# Mutations in a minibinder against a clostridial DUF91 protein

Target, a DUF91 domain-containing protein from Clostridia: MVDLADKYRITSNRESGLGRYDIMLEPLEENKRAYVIEFKVHKAKREKNLEETAQNALQQIVERNYDAELLTRGIRKEDIRHLGFAFSGKTVLIEQE

Starting binder, 81 residues: MENIYEAIDEVTGETYYITDEDINQYRGPELDGYIIGVFMIKNKLFVSVEIIDKEENESYLSFLIIEDGKARKLTFKLIKQ

Structure prediction before any mutation:
Amino acid sequence: MVDLADKYRITSNRESGLGRYDIMLEPLEENKRAYVIEFKVHKAKREKNLEETAQNALQQIVERNYDAELLTRGIRKEDIRHLGFAFSGKTVLIEQE
Amino acid sequence: MENIYEAIDEVTGETYYITDEDINQYRGPELDGYIIGVFMIKNKLFVSVEIIDKEENESYLSFLIIEDGKARKLTFKLIKQ
């Protein structure tokens, strides 16, 4: 089963020491969206609720300029979506922009 | 093929059957007890979240579909073969 790798270039930039996007999906087909995905585990001392954790994940994508790699490869800005995943125990919340 | 999940997109009413092979199309490493995976079925993108409870030696799954640039959770159940 290779459907995903036939349709997307998939990169994960974990443990880079410079910051990381957790998953980047660059479409190999024209007119498809690219996705930049960041996740964070909620910590009560840092965020008051799960929504704030998800928003912090989205903010990290912007602050670290992860779109620049996609833009350099020719992906249009309007085709890039950001997904922020926040986790607490068994709960997953997604914020998107 | 040991596990099969029936997942329903409550917005569209569409049903997807997700296998362990699908879940393993791309799996990230474990971070803080969570593993995020990405897979495709029927030319649509999905995300899996595996939540690991090491104290009980168990794991839990959640599935999301990515459509129109947005992610939403799916209702699902194990319908093991």

The site was a largely hydrophobic face of the target's strands, including Ile23, Leu25, Tyr35, Phe39, Phe85, Phe87, Val92 and Ile94, bordered by helical Leu4 and Lys7 and by loops carrying Lys43 and Lys90. The binder covered it with strands 3 to 6 and the loop preceding strand 3. All structures and binding changes here came from computational prediction, and none was measured in the lab. Each step was compared with the incumbent, the best design up to that point.

## Step 1: V38P+V49I

With V38P+V49I in place, the binder was predicted to fall far short of the incumbent. Its Val38, in strand 3, had rested on target Leu4 and Leu25, and its Val49, in strand 4, on target Phe87 and Val92. The variant could not be placed reliably. Proline may have disrupted strand pairing, but neither mutation was tested alone.

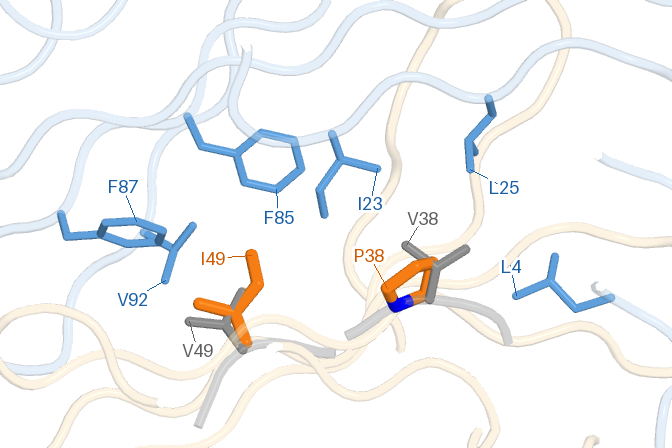
V38P+V49I laid onto the earlier pose, with old side chains gray, new ones orange and target residues, including Leu4, Leu25, Phe87 and Val92, blue. Here and below, any dashes link polar atoms that lie close in one sampled model; a bond that most other predictions lack is treated as absent in the text.

## Step 2: K70E

K70E: predicted binding improved greatly over the incumbent, and the mutation was kept. Lysine and glutamate at this strand 6 position both lay against target Gln96, so the contacts did not explain the gain. A negative charge might have suited the basic residues around the site, though no salt bridge appeared.

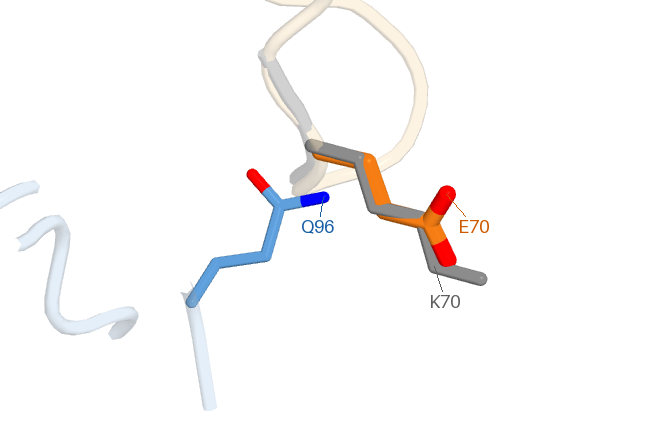
K70E beside target Gln96.

## Step 3: A71V

The change was A71V, and the modelled hold on the target was neither tighter nor looser. In strand 6, valine kept alanine's backbone hydrogen bond to target Gln96 and added packing on target Leu83 and Ile94. Binder Leu64 and Lys73 lost their packing on target Phe85 and Val92, respectively, perhaps offsetting this. The binder retained Ala71.

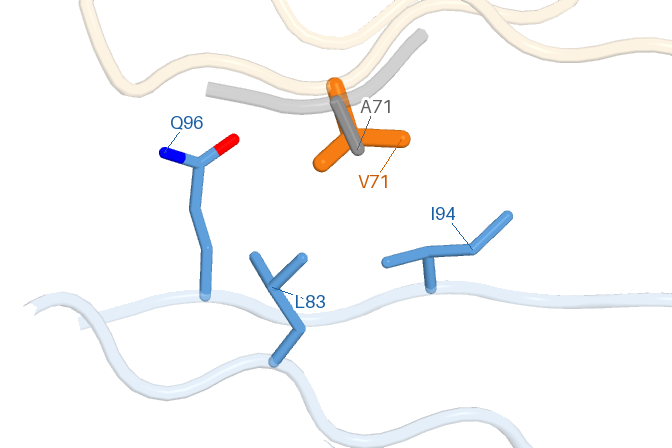
A71V with target Leu83, Ile94 and Gln96.

## Step 4: D32E

With D32E in place, the binder was predicted to outbind the incumbent, and it took over. The loop residue still lay on target Val41 and now formed a salt bridge with target Lys43. Glutamate's extra methylene plausibly brought the same charge within reach of the lysine.

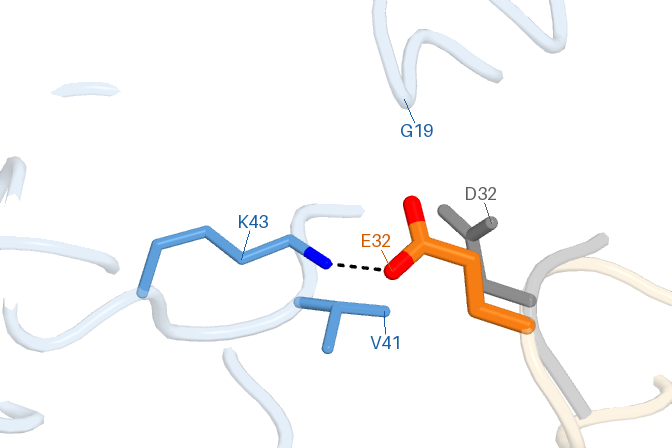
D32E with target Gly19, Val41 and Lys43.

## Step 5: V38I+L64F

V38I+L64F: computed binding held steady against the incumbent, and neither mutation was kept. Binder Ile38 stayed on target Leu4 but traded Leu25 for Ile23. In strand 5, binder Phe64 added target Val92 to leucine's partners, Phe85 and Ile94. Contacts slipped elsewhere, so the larger side chains seemed to redistribute packing without improving it.

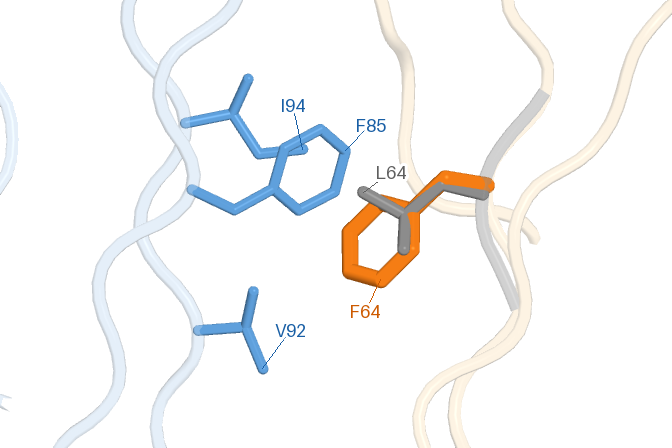
L64F with target Phe85, Val92 and Ile94.

## Step 6: L45F

The change was L45F, and the predicted hold was far looser, so the incumbent stood. Binder Leu45, in strand 4, had nestled among target Tyr8, Leu25 and Tyr35. Phenylalanine kept these and reached target Leu4, but binder Lys73 came away from target Val92. Despite new polar contacts elsewhere, the ring may have been too bulky for the binder to seat well.

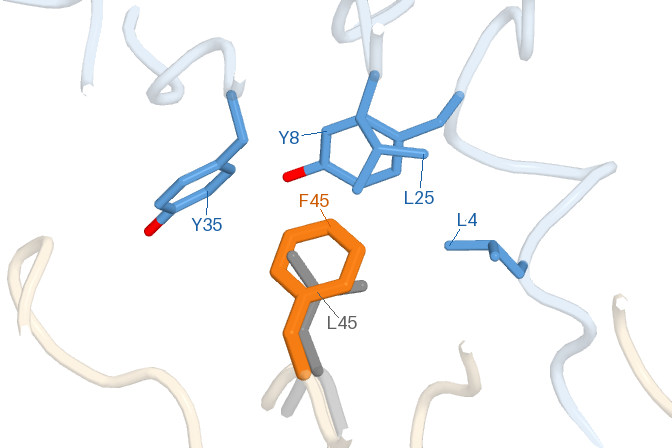
L45F among target Leu4, Tyr8, Leu25 and Tyr35.

## Step 7: M40D+Y60Q

With M40D+Y60Q in place, the binder was predicted to trail the incumbent badly, and the pair was dropped. Its Met40, in strand 3, had lain against target Leu4, Lys7 and Tyr8, while its Tyr60, in strand 5, had packed and hydrogen-bonded with target Lys90. No trustworthy complex emerged. Putting a charge on a nonpolar patch, removing the ring, or both could have been responsible.

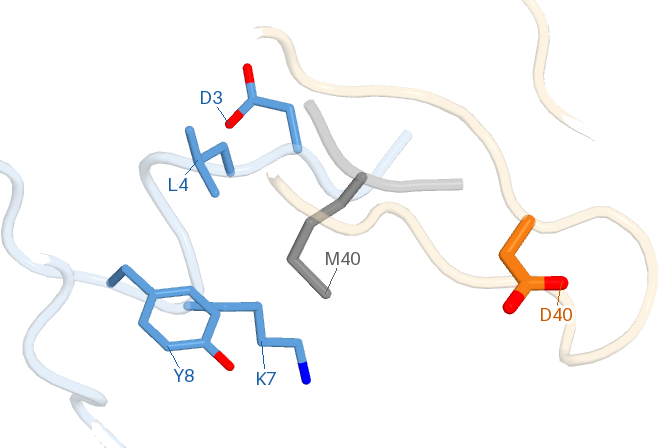
M40D laid onto the earlier pose, near target Asp3, Leu4, Lys7 and Tyr8.

## Step 8: L64Y

L64Y: predicted binding stayed level with the incumbent, which remained in place. Like phenylalanine, binder Tyr64 covered target Val92 as well as Phe85 and Ile94, while binder Val49 lost touch with that valine. Salt bridges from binder Asp68 to target Arg33 and Arg81 also appeared, without a net benefit.

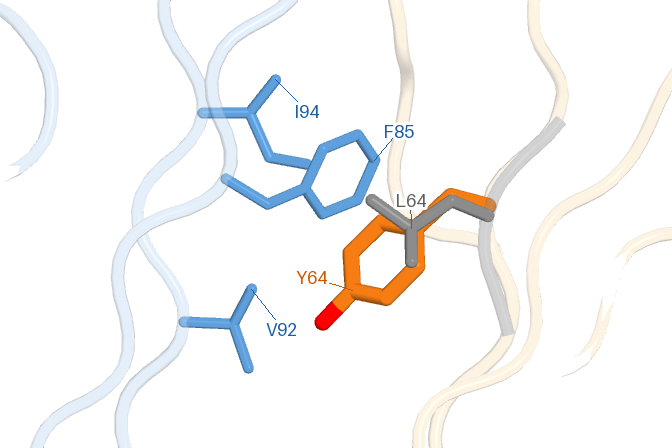
L64Y with target Phe85, Val92 and Ile94.

## Step 9: P29L

The change was P29L, and the computed hold was much looser. In the binder's loop, Pro29 had rested on target Arg14 and Tyr21, whereas leucine reached only the arginine. Proline restricts the backbone and sits well against aromatic rings, so it may have supplied both shape and packing. It was retained.

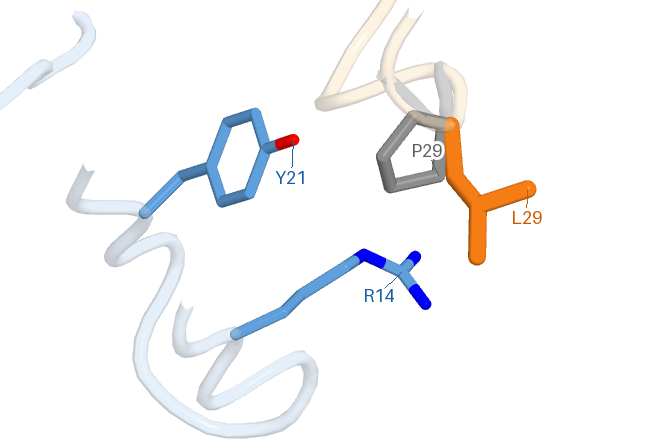
P29L beside target Arg14 and Tyr21.

## Step 10: V49F

With V49F in place, the binder was predicted to underperform the incumbent, and valine stayed. The ring met the same target residues, Phe87 and Val92, but hydrogen bonds were lost from binder Tyr60 to target Lys90 and from binder Lys73 to the target's Val92 backbone. The extra bulk probably displaced neighbouring strands.

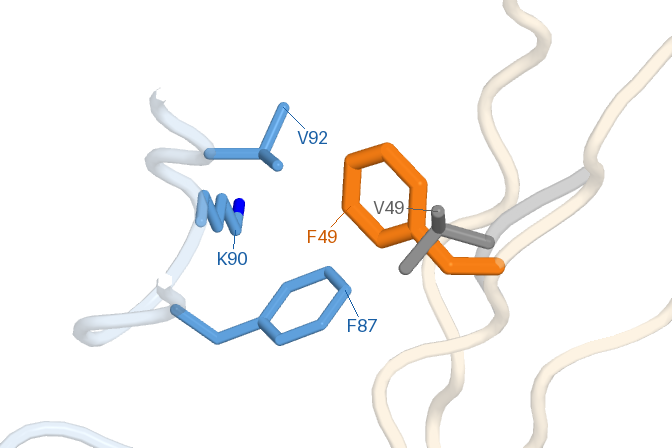
V49F with target Phe87, Lys90 and Val92.

## Step 11: E30F

E30F: modelled binding deteriorated against the incumbent, and the mutation was dropped. Both residues at this loop position only grazed target Arg14, so local contacts explained little, although binder Lys73 lost its hold on target Val92. Exchanging an acid near an arginine for a ring with little to pack against may have been unfavorable.

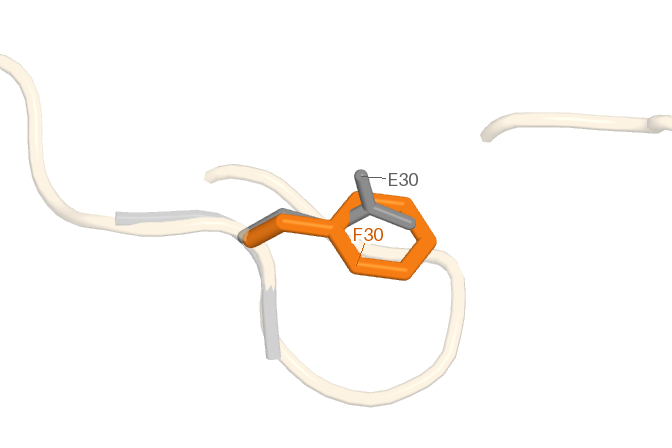
E30F, with no target residue near enough to draw.

## Step 12: Y34T

The change was Y34T, and the predicted hold was far looser. Binder Tyr34, in strand 3, had spanned target Val41 and Phe87 and hydrogen-bonded to the backbone of target Gly89. Threonine merely brushed the valine, and binder Tyr60 lost its hydrogen bond to target Lys90. A short hydroxyl side chain apparently could not replace the reach and surface of tyrosine, which stayed.

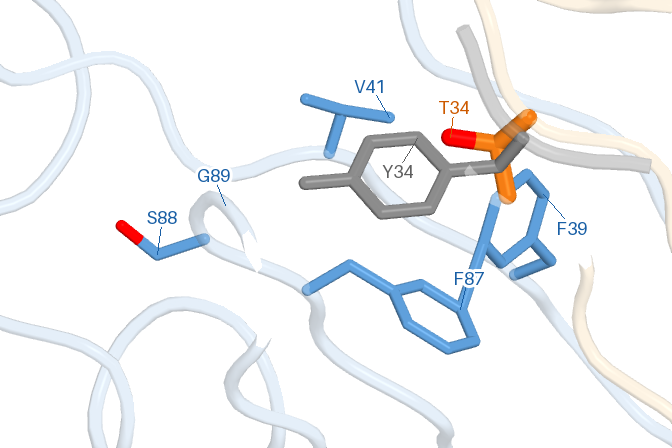
Y34T with target Phe39, Val41, Phe87, Ser88 and Gly89.

## Step 13: L45Y+V47Y

With L45Y+V47Y in place, the binder was predicted to fare far worse than the incumbent, and both mutations were discarded. Its Leu45 had fitted against target Tyr8, Leu25 and Tyr35, and its Val47 against target Phe85. The variant had no dependable placement. Adjacent tyrosines on this face of strand 4 probably overfilled the interface, though their effects were not separated.

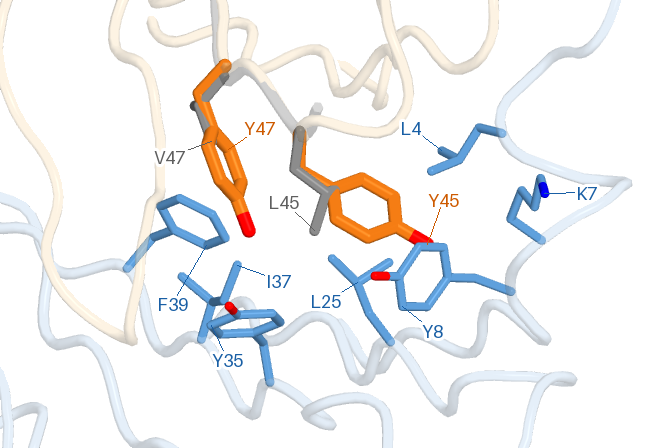
L45Y+V47Y laid onto the earlier pose, near target Tyr8, Leu25, Tyr35, Ile37 and Phe39.

## Step 14: I36P+L64Y

I36P+L64Y: predicted binding improved over the incumbent, and both mutations were carried forward. In strand 3, binder Pro36 kept isoleucine's contacts with target Tyr21 and Phe39 but gave up Phe87, while binder Tyr64 again added target Val92. In the binder's loop, Tyr26 gained target Ser12 and Ile23, and Leu31 gained target Tyr21. Since L64Y alone had been neutral, the benefit probably came from the proline or the combination, perhaps through a better seated loop.

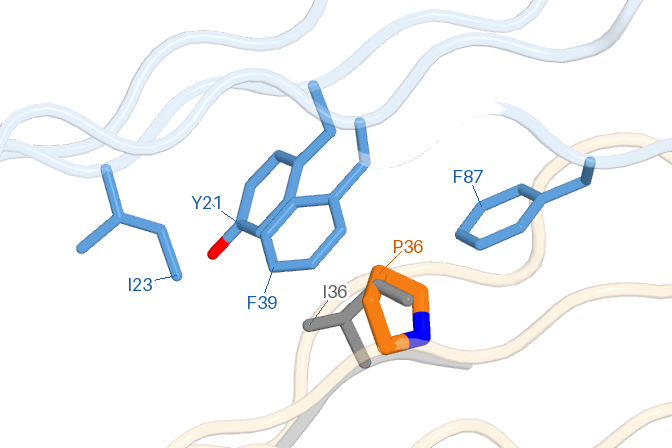
I36P with target Tyr21, Ile23, Phe39 and Phe87.

## Step 15: L45F

The change was L45F, now on the new incumbent, and the modelled hold was looser. Phenylalanine kept target Leu25 and Tyr35 but exchanged Tyr8 for Leu4, and binder Val49 lost target Val92. Leucine stayed. Setbacks in both backgrounds suggested that this pocket suited a branched aliphatic side chain better than a ring.

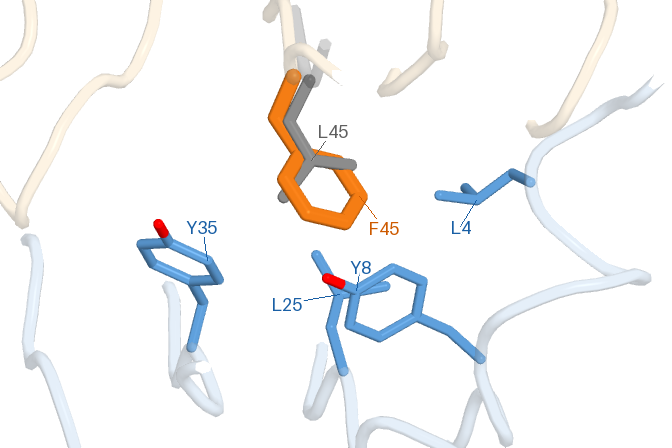
L45F with target Leu4, Tyr8, Leu25 and Tyr35.

## Step 16: I66L+E70K

With I66L+E70K in place, the binder was predicted to match the incumbent, which was retained. Binder Leu66, in strand 5, met target Tyr35 and Leu83 as isoleucine had, and binder Lys70 remained on target Gln96. The contacts did not explain why undoing K70E carried no net cost. Either I66L compensated, or glutamate mattered less in this background.

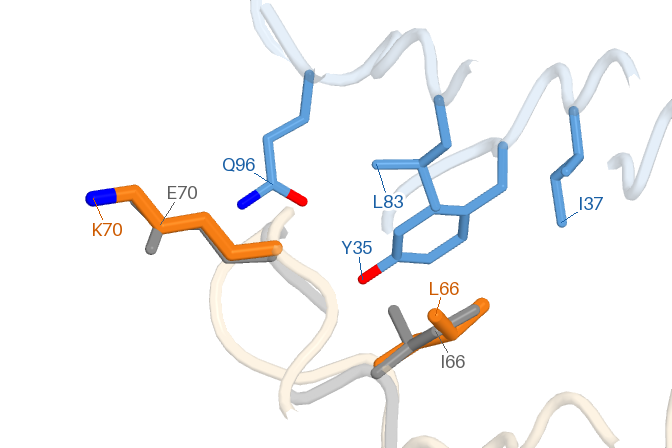
I66L+E70K with target Tyr35, Ile37, Leu83 and Gln96.

## Step 17: E32M+A71G

E32M+A71G: computed binding held steady, and the incumbent stayed. Binder Met32 gave up the salt bridge to target Lys43 but touched target Gly19 as well as Val41. Binder Gly71 lost alanine's packing on target Ile94 and its backbone hydrogen bond to target Gln96. New salt bridges from binder Asp68 to target Arg33 and Arg81 may have balanced these losses.

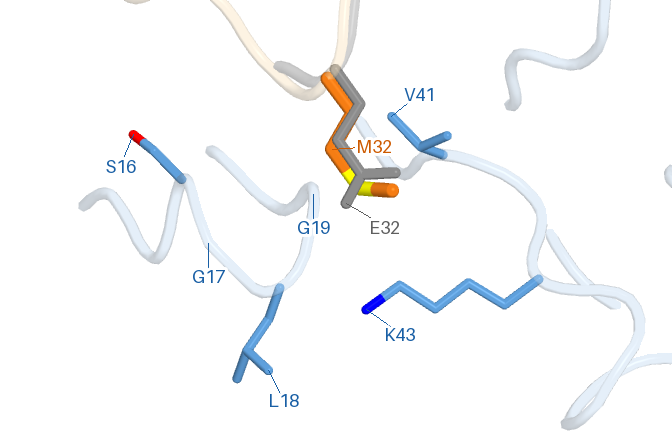
E32M near target Gly19, Val41 and Lys43.

## Step 18: L31I

The change was L31I, and the predicted hold was neither tighter nor looser. Binder Leu31 had lain along target Gly19, Arg20 and Tyr21, whereas isoleucine met target Tyr21 and Val41. The loop seemed to accommodate either isomer by changing partners, and leucine was retained.

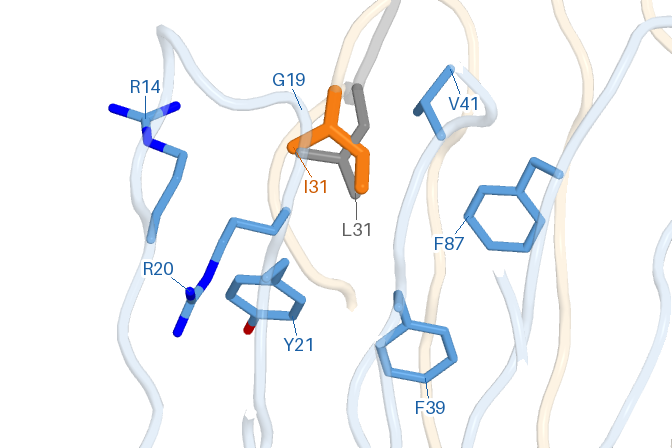
L31I near target Gly19, Arg20, Tyr21 and Val41.

## The resulting design

The best design carried D32E+I36P+L64Y+K70E. It was predicted to bind far better than the start, with a confidently modelled interface.

Final binder: MENIYEAIDEVTGETYYITDEDINQYRGPELEGYIPGVFMIKNKLFVSVEIIDKEENESYLSFYIIEDGEARKLTFKLIKQ

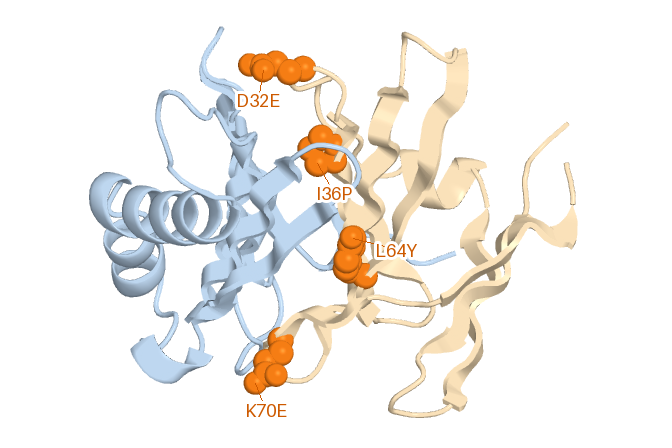
The final complex, with the target pale blue, the binder pale orange and the side chains of D32E+I36P+L64Y+K70E as orange spheres.

## What the target wanted from a binder

The predictions favored compact nonpolar side chains against the target's aromatic face: binder Leu45 among target Tyr8, Leu25 and Tyr35, binder Val47 on target Phe39 and Phe85, and binder Val49 on target Phe87 and Val92. Binder position 34 favored tyrosine, which could both pack and reach the target's Gly89 backbone. The binder's Val38 and Met40 covered target Leu4, and its Tyr60 held target Lys90, though these three were only mutated in pairs.

Around target Tyr21, the predictions favored binder Pro29 and, with Tyr64 present, Pro36. Glutamates at binder positions 32 and 70 helped when introduced, but each was later replaced in a double mutant without net loss. Binder positions 31, 64 and 71 tolerated the alternative hydrophobic side chains tried.

The predictions argued against rings at binder positions 30, 45 and 49, a short side chain at 34, and leucine at 29. Proline at 38, aspartate at 40, tyrosine at 47 and glutamine at 60 remained suspect on paired evidence only. Overall, they favored a close fit and a well-shaped loop over added bulk.